# A nanobody against a Burkholderiaceae MORN repeat protein

The starting design is a 115-residue nanobody (VHH) that rests its three binding loops, the CDRs, against the strands and connecting loops of a MORN repeat-containing protein from Burkholderiaceae.

Target: MKNGRHESNGTVEYYKDDKLHRDDGPAIIDNDGYKIWYKHGVIHRLNGPAVEGPEGDKAYYVNGKLHNENGPALINKFGKEEWHIEGIRYTEQEFNAKTKLASIKCFGSDTTKQRANQQTKSIDR

Starting design: QLQLVESGGGLVQAGGSMRLSCAASRNVSSLPTGWHRQAPGKQRELVAKILVLRTNYADSVKGRFTISRDNTKNTVYLQMNSLKVEDTAVYYCAAYDSATAQTYWGQGTQVTVSS

Predicted starting complex, target first:
């Protein structure tokens, strides 16, 4: 059963029970400067991009799905952006409308996700 | 379960270009996905792979081939430029699901490069 840090051909990988995994950093660090976060064999990171490339390329994943509620979930090295929430792709306009609705405060100045859910309208059309 | 269907192969003259497509039956944006090829009398070899934004190429195709992915279409592409007769092979799309330790393969598409 593969566990811990393994290095081959300048690539470092971290495993727990035969699955890519690391709690305190990227589970893959390659010799080209790519860093990839995994939890239990699944690409995942809550506080930043789960993929960081050496040329400013980034991808945000939560539980194996492209996901970023604060901006594009995927930015390639040429600056092309994609907006995804829970694995679903949106245009920039759809994303802004969806995340603006989620941030609408209910009952005065308070923010509540319950209110956003009650006001949810499909914007992927 | 994951199905992969290749298309775009055929006959091309040396020095020419061709693009292969691999349509996946579900989202593969988090899976290592790539192209392998098997020339007559040879073992199947990795040509190119992509994991999210990271790409890797066999030395024999670096600078000539480009792998890319369109997440809106669940499709992986192999752009092949400056083709040589030695690029003649059956090209297979593959994807690896680390959660199940399963590798999925397409049925292959023939690429023939004539001199």

Numbering is sequential along each chain, with no antibody scheme applied. In CDR1, binder S29 and S30 hydrogen-bond to target Y61 and G64, respectively. In CDR2, binder L51, V52 and L53 lie against the strands, and R54 forms a salt bridge with target D30. In CDR3, binder S98 hydrogen-bonds to target G41, while framework T72 touches target R89.

All structures and binding effects here are computed, and none comes from a laboratory measurement. Each mutant is compared with the template, the best design so far.

## 1. L53I

Is it true, as my colleague thinks, that L53I binds more poorly than the template?

Result: Yes, predicted binding is weaker, so leucine stays. In CDR2 it lies against target D57, K58, L74 and N76, whereas the isoleucine mutant cannot be placed reliably. The two side chains are isomers, so isoleucine's branch next to the backbone may be the difficulty.

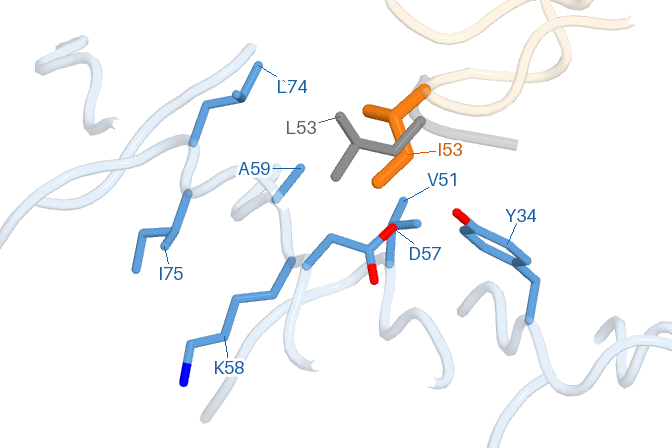
Binder L53I, with the old side chain gray, the new one orange and target residues, including D57, K58 and L74, blue. Only one of the repeated predictions is pictured each time, with dashes for its possible hydrogen bonds; the description keeps to bonds found in a majority of the models.

## 2. S29D

What is your call on S29D: keep, cut or indifferent?

Result: Indifferent; predicted binding is flat, and serine stays. Both residues hydrogen-bond to target Y61 through the CDR1 backbone, and the added carboxylate finds no partner.

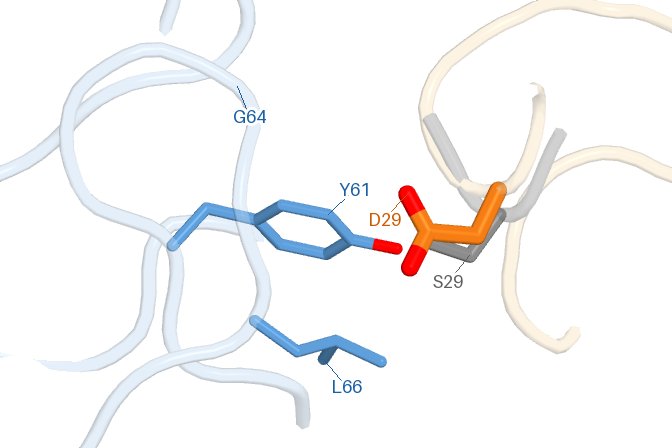
Binder S29D with target Y61, G64 and L66.

## 3. R54K

Does R54K undermine what the template does well?

Result: No, it improves predicted binding and joins the template. Lysine retains arginine's contact with target Y34 and salt bridge to D30, packs against D30, and adds a bridge to D32. Its compact charged tip may fit this acidic pair better than arginine's broad one.

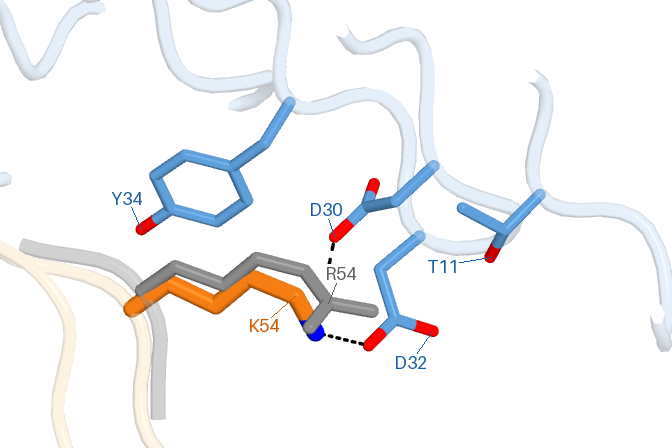
Binder R54K with target D30, D32 and Y34.

## 4. S30G

My colleague suspects that S30G weakens binding. Do you agree?

Result: No, it is predicted to bind more strongly and is carried forward. Serine lies against target Y61 and G64 and hydrogen-bonds to the G64 backbone; glycine only grazes these and I43. However, binder N27 now bonds to that backbone, and binder A99 meets target G41. Removing the side chain may let the loops settle closer.

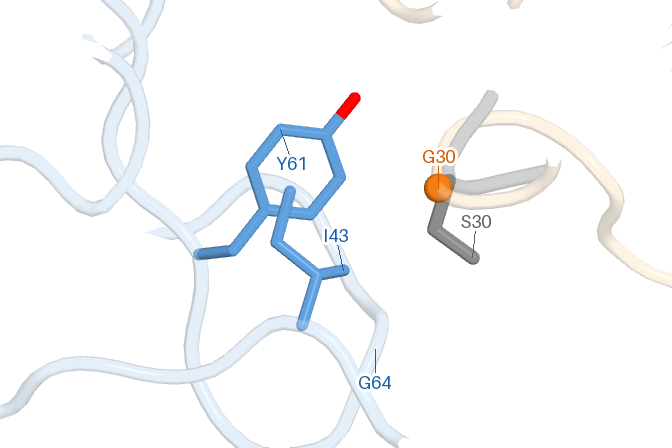
Binder S30G with target I43, Y61 and G64.

## 5. S98Y

Keep, cut or indifferent: where does S98Y fall?

Result: Indifferent; modelled binding is comparable, and the template stands. This CDR3 position trades a hydrogen bond to the target G41 backbone for ring packing against target L20, Y38 and G41, while binder K54 gains packing against target D30. Gains and losses may cancel.

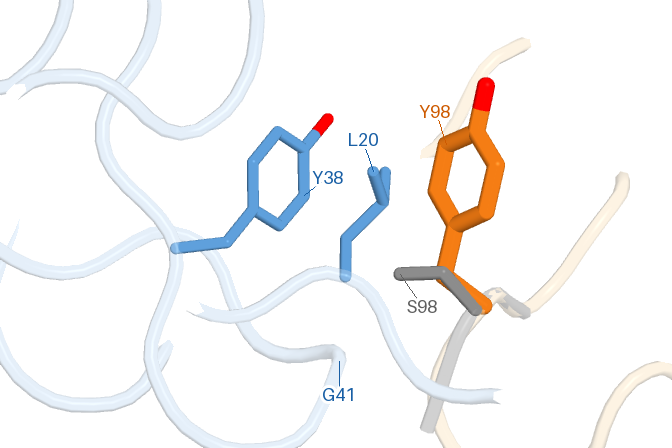
Binder S98Y with target L20, Y38 and G41.

## 6. L51V

Does L51V erode the template's hold on the target?

Result: No, it keeps pace in the prediction, and leucine remains. The shorter valine hardly reaches target I36, on which leucine rests, while binder K54 gains packing against target D32. Close hydrophobic contact with I36 seems dispensable.

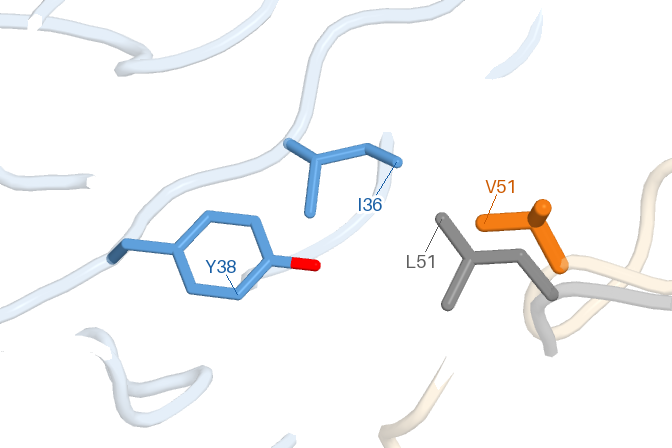
Binder L51V with target I36 and Y38.

## 7. A101S

Would you share my colleague's view that A101S binds less well?

Result: No, computed binding is comparable, so alanine stays. Neither small side chain makes lasting contact with the target from this CDR3 position.

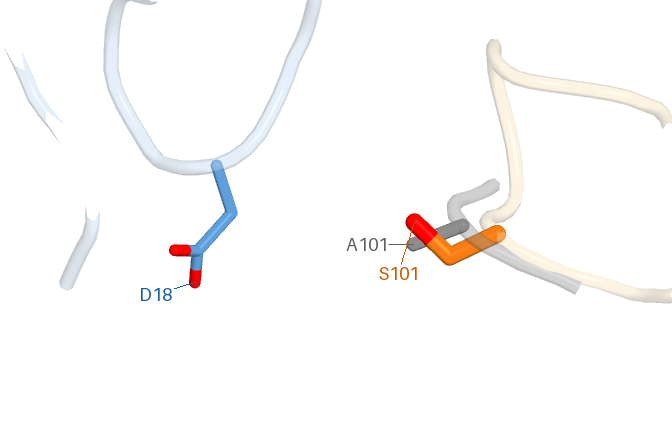
Binder A101S with target D18.

## 8. S98G

Can you give me a call on S98G: keep, cut or indifferent?

Result: Keep; predicted binding improves, making this the template. Serine's hydrogen bond to target G41 goes, and glycine merely brushes target K19 and G41. Binder N27 also loses its bond to target G64, and binder A99 its backbone bond and packing with target G41. These losses do not explain the gain, though glycine may allow CDR3 a more comfortable shape.

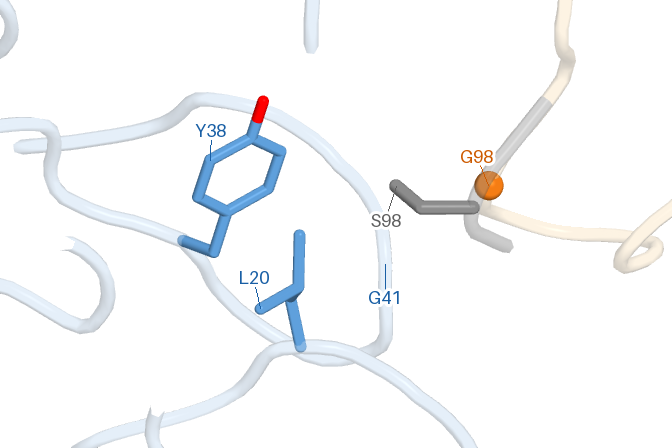
Binder S98G with target L20, Y38 and G41.

## 9. L53T

Does L53T undercut the template?

Result: Yes, predicted binding falls, and leucine stays. Threonine touches and hydrogen-bonds to target D57 but gives up K58, L74 and N76. The polar bond apparently cannot replace the broader packing. Like isoleucine, threonine also branches next to the backbone.

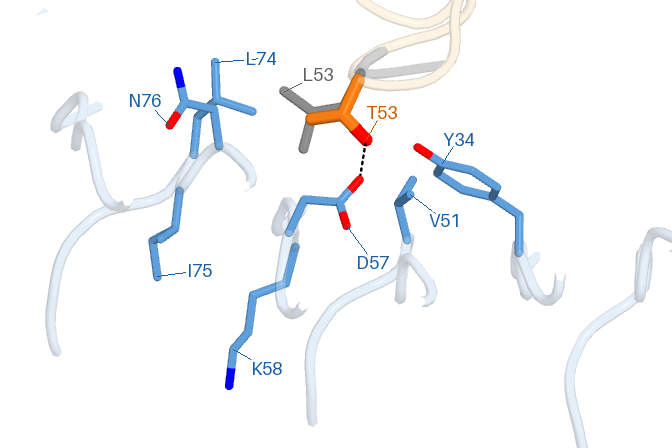
Binder L53T with target D57, K58, L74 and N76.

## 10. G30L

My colleague expects G30L to bind more poorly. What is your opinion?

Result: Yes, predicted binding is far weaker, so glycine stays. Glycine skims target I43, Y61 and G64, while the leucine mutant has no dependable placement. Since glycine also outperforms serine, there is probably little room here.

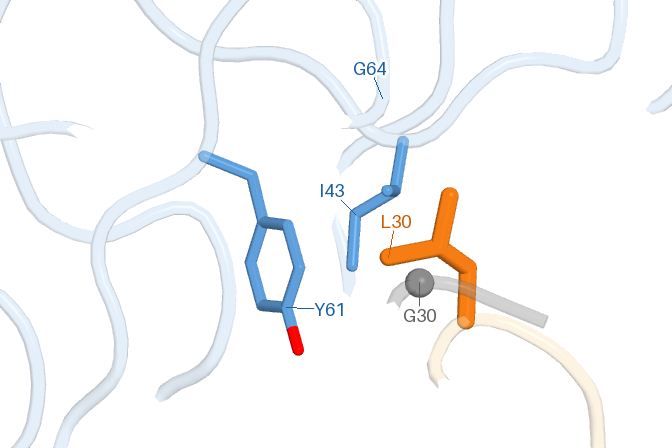
Binder G30L with target I43, Y61 and G64.

## 11. K54V

Is K54V one to keep, one to cut, or neither?

Result: Cut; modelled binding worsens. Valine still touches target Y34 but loses lysine's salt bridges to D30 and D32. This acidic patch appears to need a positive charge that can reach it.

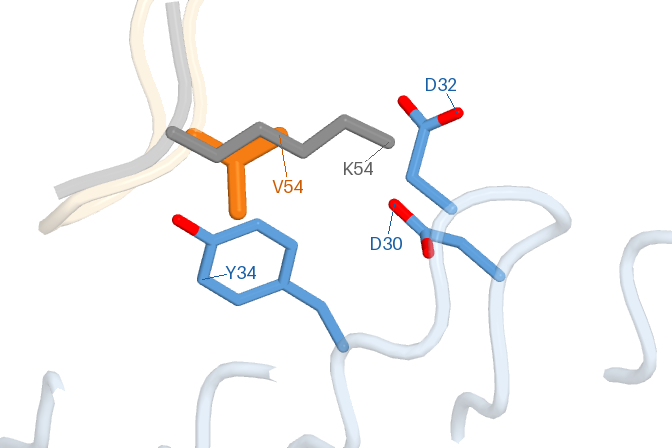
Binder K54V with target D30, D32 and Y34.

## 12. L53Y

Does L53Y compromise what the template achieves?

Result: No, predicted binding holds level, and leucine is retained. Tyrosine still meets target D57, L74 and N76, exchanging K58 for I75. Binder V52 shifts from target V51 to A59, and binder T72 picks up target R89. Like leucine, tyrosine branches farther from the backbone, which may let it span this surface.

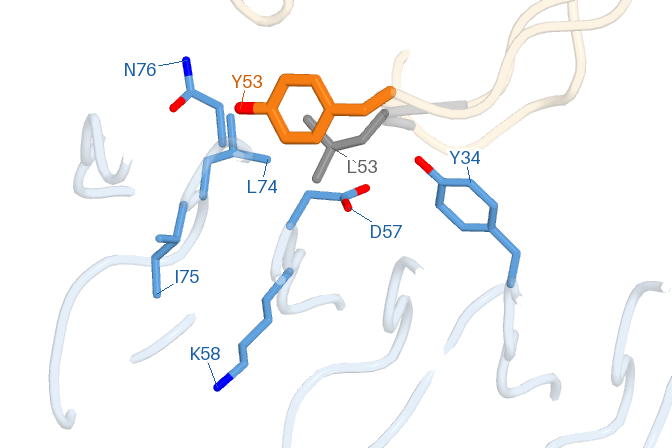
Binder L53Y with target D57, L74, I75 and N76.

## 13. S29L

Is S29L a poorer binder than the template, as my colleague believes?

Result: Yes, it is predicted to be much poorer and is dropped. The backbone bond to target Y61 survives, and binder T72 gains contact with target R89, so the contacts leave the decline unexplained.

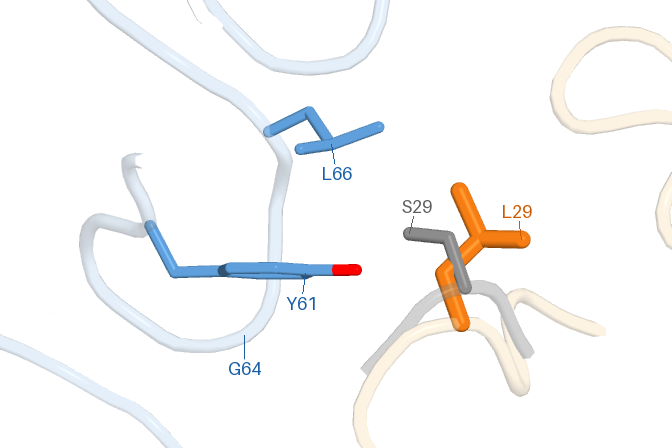
Binder S29L with target Y61, G64 and L66.

## 14. S29M

What is the verdict on S29M: keep, cut or indifferent?

Result: Cut; computed binding worsens sharply, although methionine preserves the backbone bond to target Y61 and reaches G87. With aspartate tolerated and leucine costly, this CDR1 position may need a small polar residue, perhaps to support the loop's shape.

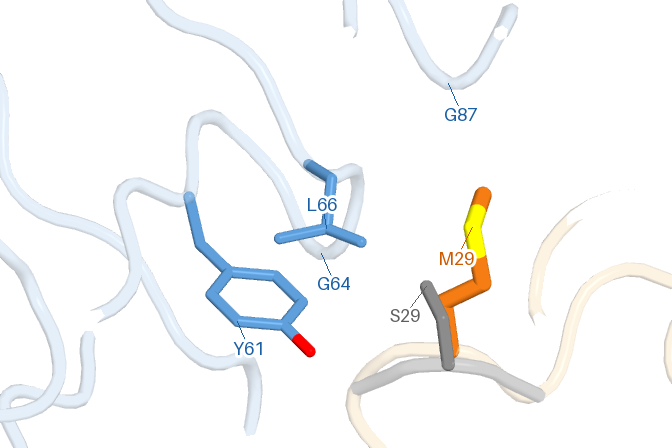
Binder S29M with target Y61, G64, L66 and G87.

## 15. A101L

Does A101L undermine the template's strengths?

Result: No, it builds on them with better predicted binding and becomes the template. Where alanine has no lasting contact, leucine lies against target loop residues D18 and K19. Its extra length probably reaches the nonpolar portions of these charged residues.

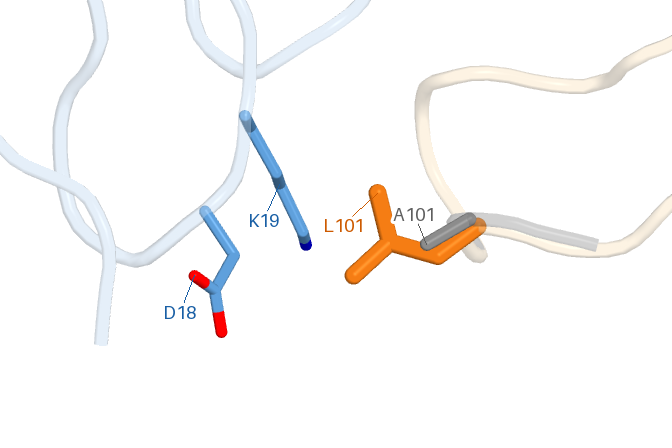
Binder A101L with target D18 and K19.

## 16. Q102E

My colleague thinks Q102E loosens binding. Is that so?

Result: No, predicted binding is similar, and glutamine stays. Neither residue engages the target consistently, so the new CDR3 charge has no evident partner.

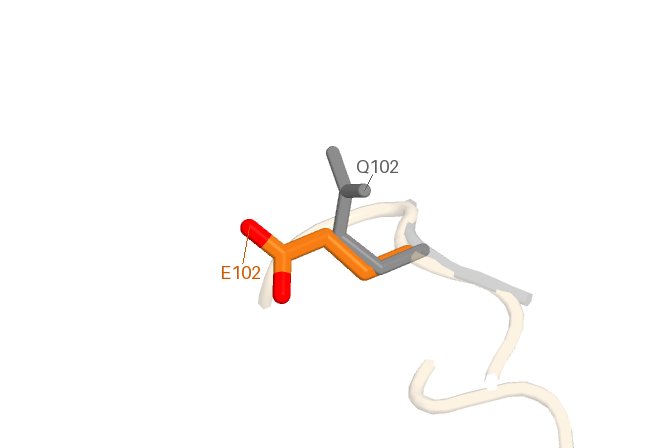
Binder Q102E, with no target residue near enough to be drawn.

## What does this target want from a binder?

The best design is S30G+R54K+S98G+A101L, predicted to bind far better than the start.

Final design: QLQLVESGGGLVQAGGSMRLSCAASRNVSGLPTGWHRQAPGKQRELVAKILVLKTNYADSVKGRFTISRDNTKNTVYLQMNSLKVEDTAVYYCAAYDGATLQTYWGQGTQVTVSS

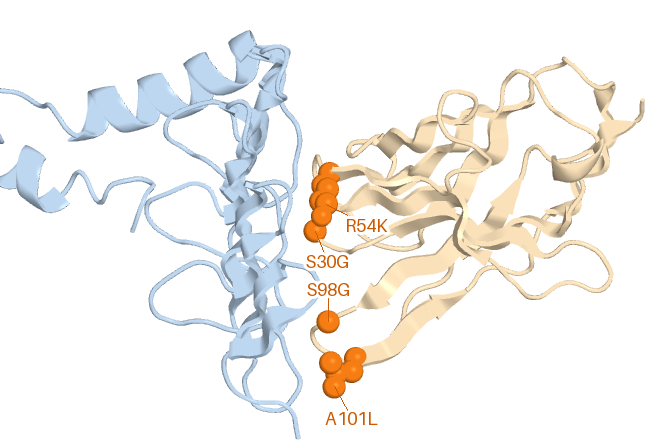
The final complex, with the target pale blue, the binder pale orange and side chains that differ from the start as orange spheres.

In this confidently modelled interface, CDR2 carries much of the contact. Binder L51 rests on target I36, binder V52 on target V51 and Y61, and binder L53 on target D57, K58, L74 and N76. Elsewhere, the backbones of binder S29 and A99 bond to target Y61 and K19, respectively, and framework N71 touches target L66 and hydrogen-bonds to E82.

The predictions favor lysine at binder position 54, facing target D30 and D32, and leucine or tyrosine at 53, while 51 accepts leucine or valine. They favor serine or aspartate at 29, glycine at 30 and 98, and leucine at 101 to reach target D18 and K19. They disfavor bulky hydrophobic residues at binder positions 29 and 30, branching next to the backbone at 53, and loss of the positive charge at 54.